Client: The target is a META domain-containing protein from Bacteroidota: MKNNMLRNFALMLAVALAFSSCASTKVAKDPHAPYLGEWDYQVLELPVDIDGTFVISKEEGVLKATMVNPMGDIPLEEITIVENVLKSEFEVEGNFIELEGTFDGNVYSGFLFVQGGEFEMKMTKKE

The starting nanobody, numbered sequentially, is: DVQLQASGGGSVQAGGSLRLSCVASQNVSSFKSTGWYRQVPGSQRERVALISKDRAYYAGSVEGRFTISRDNAKNSIYLQMNNLKPEDSAVYYCRAKLSETYWGQGTQVTVSS

Predicted structure:
Amino acid sequence: MKNNMLRNFALMLAVALAFSSCASTKVAKDPHAPYLGEWDYQVLELPVDIDGTFVISKEEGVLKATMVNPMGDIPLEEITIVENVLKSEFEVEGNFIELEGTFDGNVYSGFLFVQGGEFEMKMTKKE
Amino acid sequence: DVQLQASGGGSVQAGGSLRLSCVASQNVSSFKSTGWYRQVPGSQRERVALISKDRAYYAGSVEGRFTISRDNAKNSIYLQMNNLKPEDSAVYYCRAKLSETYWGQGTQVTVSS
């Protein structure tokens, strides 16, 4: 074992420890970490209140989301987040729905697209 | 109250391009959303592209081929359609949403193979 290898290992360990207490370290390890958790969502211009909690989670490396409201949970079939853009397609009671929008920090803005219409959807991250 | 005049349709061979224009009777920046729908006879109108708050949203079937844009100085909305396919043949309608929804007249796009 050479002193240079031990010194280089110690330097790399010191750099890793310096990053362990920073929020940027979590972002660097999991690029989806900023999106995970609970978001307060609101769908605008509907005749009834559709507000609730949008839960983004990761299970076995797959992003999942559920829209939670007092009437029940709506699991989304597919969710992708690429370059702050969320996309999902799902079906509720025979109605095909497309979800697309953009995250900007703790705020999200986008649309729910249904047959013949669109409704703005906004979210704010809880906590 | 809002008038929309669509133009730019026509016939083109597959792989070709067309540019649709829609002129509004009022400032297009005041709309909550604006965009293009299309309709094939016997089907419902389907969304093609939409602009809201300077962000564009596209149907999956046209993403990467079509580009929606807005020119506030000319009160106009455009749809640049590239690499056209026969399945893009339809009547195209521009749409604006304020307190209510307004539609332009249709403009026919026909793509031959």

Consultant: All structures and outcomes here are model predictions, and none has been checked by experiment.

Client: The first step is S52T, in CDR2. What happens?

Consultant: It is predicted to leave the complex about as stable as before. Threonine adds a methyl group but rests against the target's Phe111 just as serine does. Binder Lys53 loses both a salt bridge to target Glu120 and an unfavorable approach to target Lys122, which may offset each other. Ser52 stays.

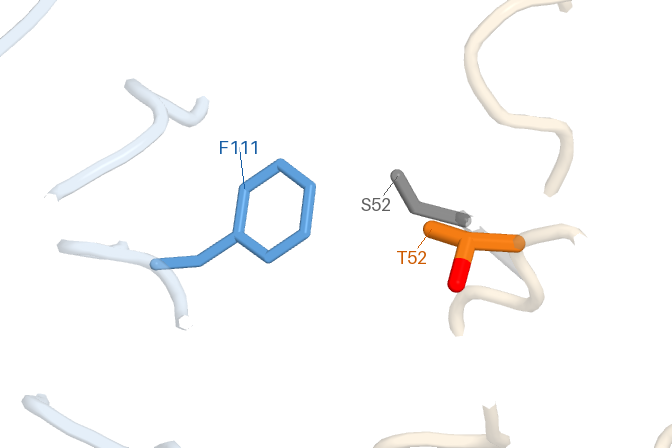
S52T beside target Phe111, with the old side chain gray, the new one orange and target residues blue. In every panel, a dashed line is a polar contact in that particular model; the description keeps to bonds found in a majority of the models.

Client: What about S33T in CDR1 with Y57S in CDR2?

Consultant: The pair is predicted to destabilize the complex greatly, and no reliable binding arrangement emerges. In the starting design, Ser33 hydrogen-bonds to target Glu118, while Tyr57 lies across target Glu100, Phe111 and Phe113. Serine is too small to cover that surface, a plausible cause, though the two edits aren't separated. Neither is kept.

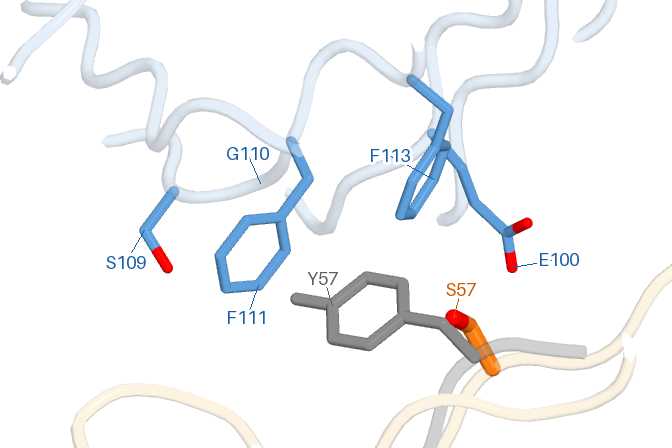
Y57S near target Glu100, Phe111 and Phe113.

Client: And S33T with I51T, in CDR2?

Consultant: Together they are predicted to stabilize the complex. Position 33 trades its hydrogen bond to target Glu118 for packing against Phe111, whose ring suits threonine's methyl group. Position 51 has no consistent target contact before or after, and binder Lys53 loses its salt bridge. Neither edit can take sole credit, but Thr33 looks tolerable, which points to Y57S in the previous step. Both enter the working design.

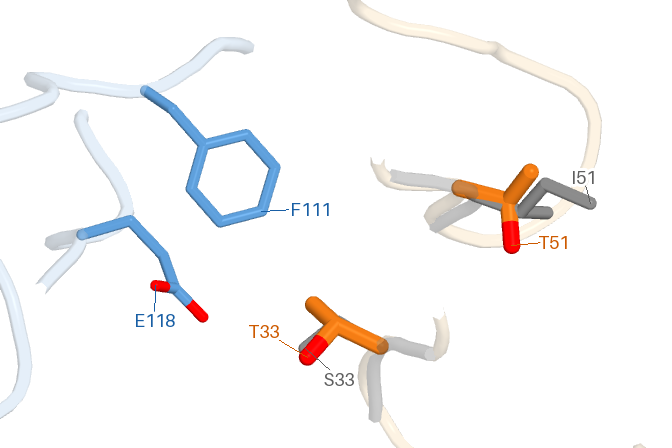
S33T and I51T with target Phe111 and Glu118, the old binder overlaid on the new pose.

Client: How does K32R, in CDR1, compare?

Consultant: Predicted stability is essentially unchanged. Lys32 already forms a salt bridge with Glu45, in a target loop. Arginine keeps it, packs against that residue and also pairs with target Glu120, yet the added contacts bring no clear gain. The working design keeps lysine.

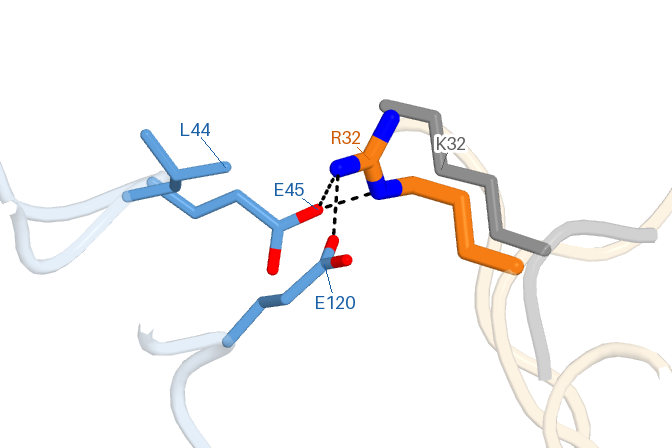
K32R with target Glu45 and Glu120.

Client: Next is R55L, in CDR2.

Consultant: A large destabilization is predicted. Arg55 leans on target Thr102, and with leucine the nanobody has no dependable placement. A shorter, branched, wholly nonpolar side chain may suit this partly polar strand surface poorly. Arg55 stays.

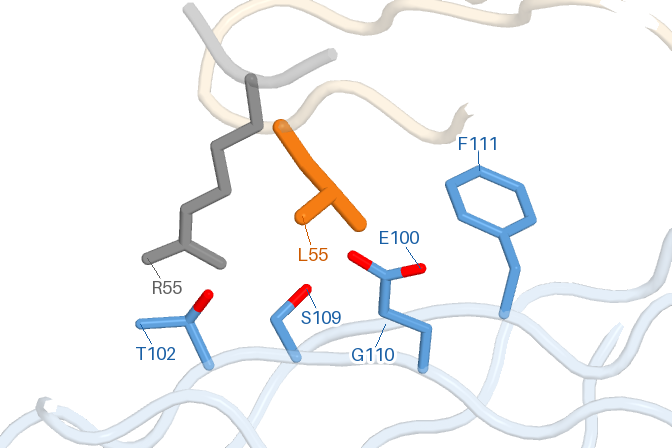
R55L near target Thr102, overlaid on the earlier design's pose.

Client: Suppose R55N is combined with Y57F?

Consultant: That is predicted to destabilize the complex sharply. Phe57 retains tyrosine's packing against target Glu100, Phe111 and Phe113, but Asn55 loses the contact with Thr102 and finds no steady replacement. Insufficient reach at 55 would fit the leucine result too, although losing the hydroxyl at 57 could contribute. Both are dropped.

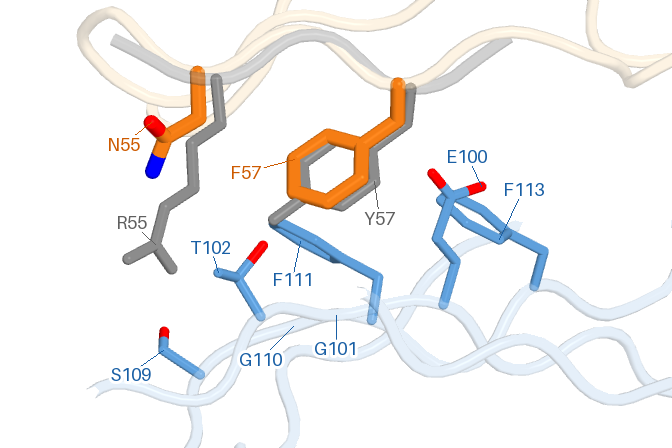
R55N and Y57F with target Glu100, Thr102, Phe111 and Phe113.

Client: What do K32Y and Y57A do together?

Consultant: They are predicted to leave the complex much less stable, with its geometry uncertain. Tyrosine at 32 lacks the charge to pair with target Glu45, and alanine at 57 has no ring to lay over the target's two phenylalanines. Either loss could matter, and neither edit is kept.

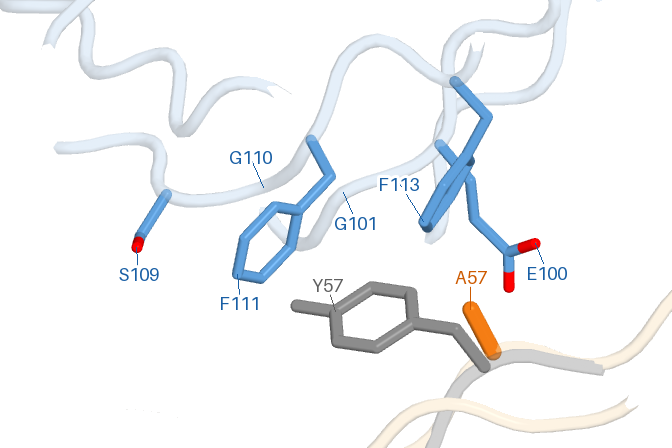
Y57A near target Glu100, Phe111 and Phe113, overlaid on the earlier design's pose.

Client: And L50M with Y57L, both in CDR2?

Consultant: The prediction is a strongly destabilized complex with no trustworthy pose. Leu50 packs against target Glu118 in the working design, and methionine changes that shape. Leucine at 57 is hydrophobic but lacks tyrosine's flat face, so greasiness alone may not suffice there. The blame can't be divided, and both are discarded.

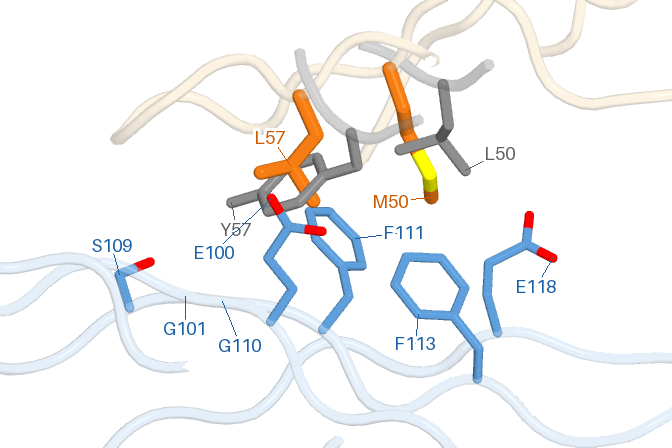
L50M and Y57L near target Phe111, Phe113 and Glu118.

Client: What about R55Y with T101I, in CDR3?

Consultant: This step is predicted to stabilize the complex. Where arginine touches only target Thr102, Tyr55 hydrogen-bonds to Glu100 and spreads over Glu100, Gly101, Thr102, Ser109, Gly110 and Phe111. Glycines have no side chains, leaving room for a ring to lie flat on the strands. Binder position 101 has no steady target contact either way, so tyrosine is the likelier contributor, though it isn't isolated.

Elsewhere, binder Asp54 gains a salt bridge to target Lys122, and Lys32 and Ser52 gain packing against Glu45 and Glu120, respectively. Framework residues Gln44 and Arg47 let go of target Gln115 and Glu98. Both edits join the working design.

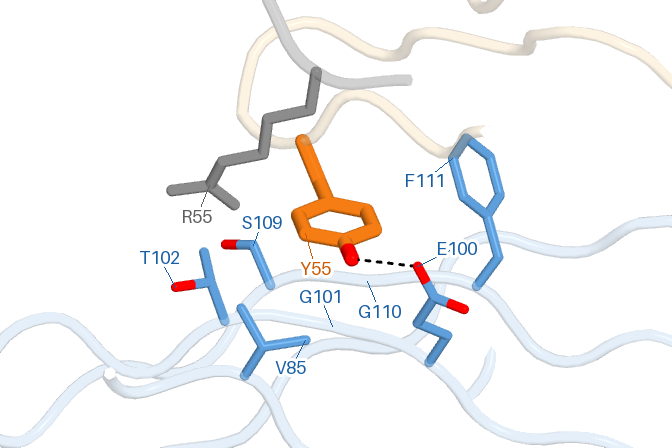
R55Y with target Glu100, Gly101, Thr102, Ser109, Gly110 and Phe111.

Client: Now Y55V with K97W, in CDR3?

Consultant: These are predicted to destabilize the complex severely, and its arrangement becomes unclear. Valine offers neither Tyr55's broad ring nor its hydrogen bond to target Glu100. Tryptophan adds bulk and removes Lys97's salt bridge to target Glu45. Their shares are unknown, and neither is carried forward.

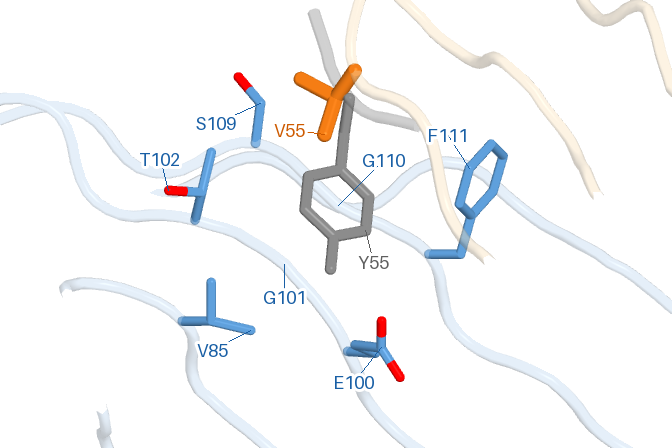
Y55V near target Glu100, Gly101 and Thr102, overlaid on the earlier design's pose.

Client: And Y55V with Y57D?

Consultant: A steep loss of stability is predicted. Val55 touches target Ser109, Gly110, Phe111 and Glu120, but leaves the strand carrying Glu100 through Thr102. Asp57 loses target Phe113 and puts a negative charge beside Glu100, which probably repels it. Other contacts shift too: binder Thr33 moves from Phe111 to Glu118, and Arg47 regains its salt bridge while Glu63 loses one with target Lys87. Both tyrosines stay.

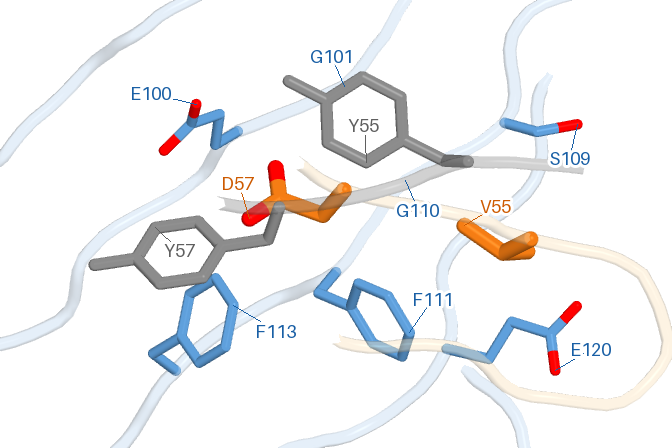
Y55V and Y57D with target Glu100, Phe111, Phe113 and Glu120.

Client: How do T33K and Y55W fare?

Consultant: They are predicted to destabilize the complex heavily, without a convincing pose. Lysine puts a long, charged chain where Thr33 meets target Phe111. Tryptophan is aromatic, but it is wider than tyrosine and lacks its hydroxyl for target Glu100. Either could spoil the fit, so this doesn't rule out tryptophan alone. Neither is kept.

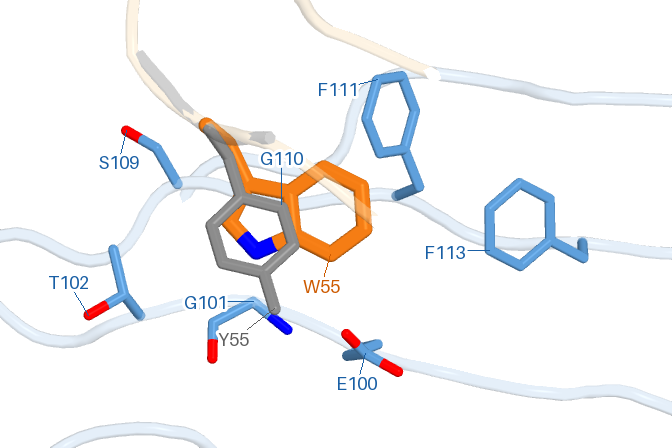
Y55W near target Glu100, Thr102 and Phe111, overlaid on the earlier design's pose.

Client: What about L50Y by itself?

Consultant: The complex is predicted to be far less stable, and the nanobody can't be placed reliably. Leu50 now nestles against target Phe111, Phe113 and Glu118. That pocket probably suits a compact hydrophobic side chain better than a larger, rigid ring. Leucine stays.

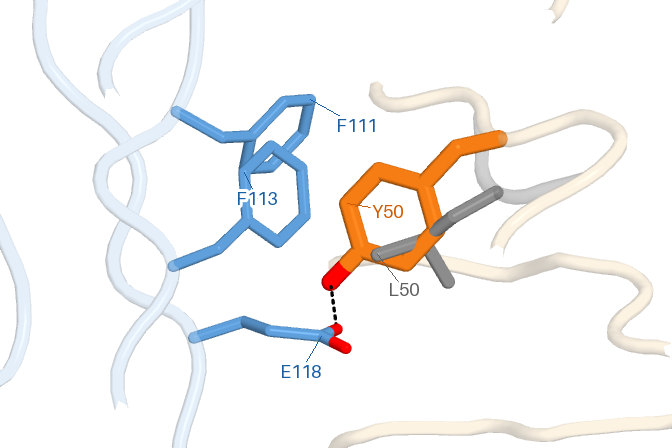
L50Y near target Phe111, Phe113 and Glu118.

Client: And L50N with S52A?

Consultant: Marked destabilization is predicted, with no settled pose. Asparagine is close to leucine in size but brings a polar amide to the target's phenylalanines. Alanine removes the hydroxyl from Ser52, which sits against target Phe111 and Glu120. Either may be responsible, and both are dropped.

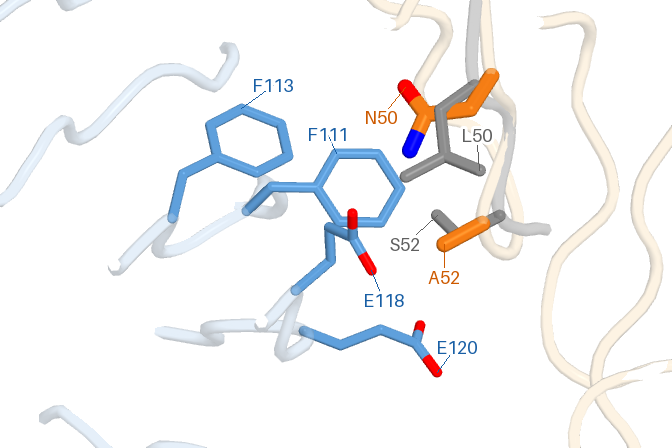
L50N and S52A near target Phe111, Phe113, Glu118 and Glu120, overlaid on the earlier design's pose.

Client: What does K97D do?

Consultant: It is predicted to stabilize the complex. Lys97's salt bridge to target Glu45 gives way to two negative charges near each other, which would normally be unfavorable, so the contacts don't explain the gain. That salt bridge does appear dispensable. Asp97 enters the working design.

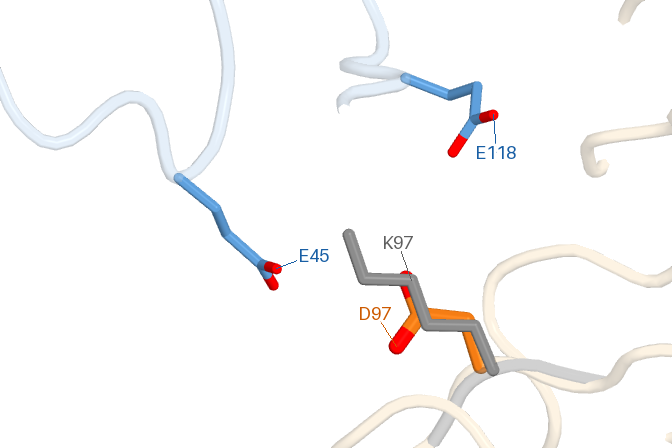
K97D with target Glu45 and Glu118.

Client: And T51I with Y55M?

Consultant: This combination is predicted to destabilize the complex substantially, leaving its geometry in doubt. Thr51 only grazes target Phe111, and isoleucine restores the starting residue. Flexible methionine lacks the ring and hydroxyl that Tyr55 presents to the target strands around Glu100. That seems the likelier cause, though the reversal at 51 may count too. Neither is kept.

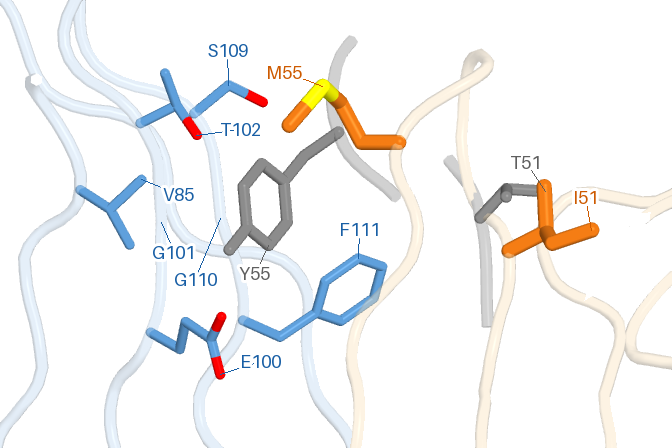
T51I and Y55M near target Glu100, Thr102 and Phe111.

Client: Which design comes out best?

Consultant: The one carrying S33T, I51T, R55Y, K97D and T101I. It is predicted to form a far more stable complex than the starting nanobody, with a confidently modelled interface.

Its sequence is: DVQLQASGGGSVQAGGSLRLSCVASQNVSSFKTTGWYRQVPGSQRERVALTSKDYAYYAGSVEGRFTISRDNAKNSIYLQMNNLKPEDSAVYYCRADLSEIYWGQGTQVTVSS

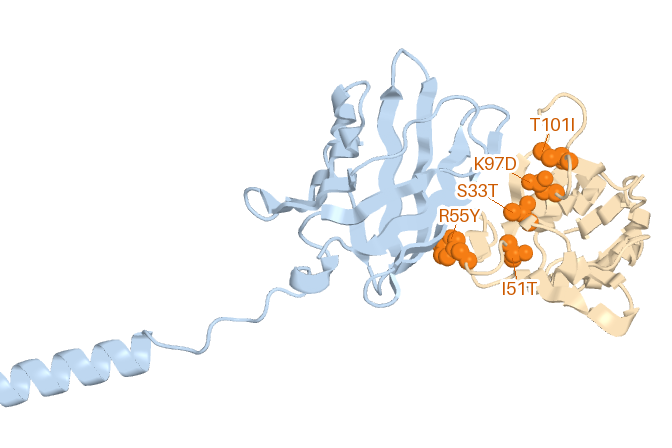
The final complex, with the target pale blue, the binder pale orange and side chains that differ from the start as orange spheres.

Client: So what does this target want from a binder?

Consultant: The predictions favor close packing on the strand surface around target Phe111, mostly from CDR2. Tyrosine at binder position 55 covers the glycines and hydrogen-bonds to Glu100, tyrosine at 57 spans Phe111 and Phe113, and leucine suits 50. Small hydroxyl-bearing residues fit at 33 and 52.

Around that core, they favor polar partners for the target's charges: binder Lys32 or an arginine there for Glu45, Tyr37, Arg47 and Arg95 for Glu118, Ser52 for Glu120, and Asp54 for Lys122. Salt bridges are no guarantee, though, since an extra one at 32 gains nothing and aspartate outdoes lysine at 97.

They argue against a bulky ring at 50 and leucine at 55. With less certainty, because those edits come in pairs, they also discourage other short or nonaromatic replacements for either tyrosine, a polar residue at 50, and a negative charge at 57 beside target Glu100.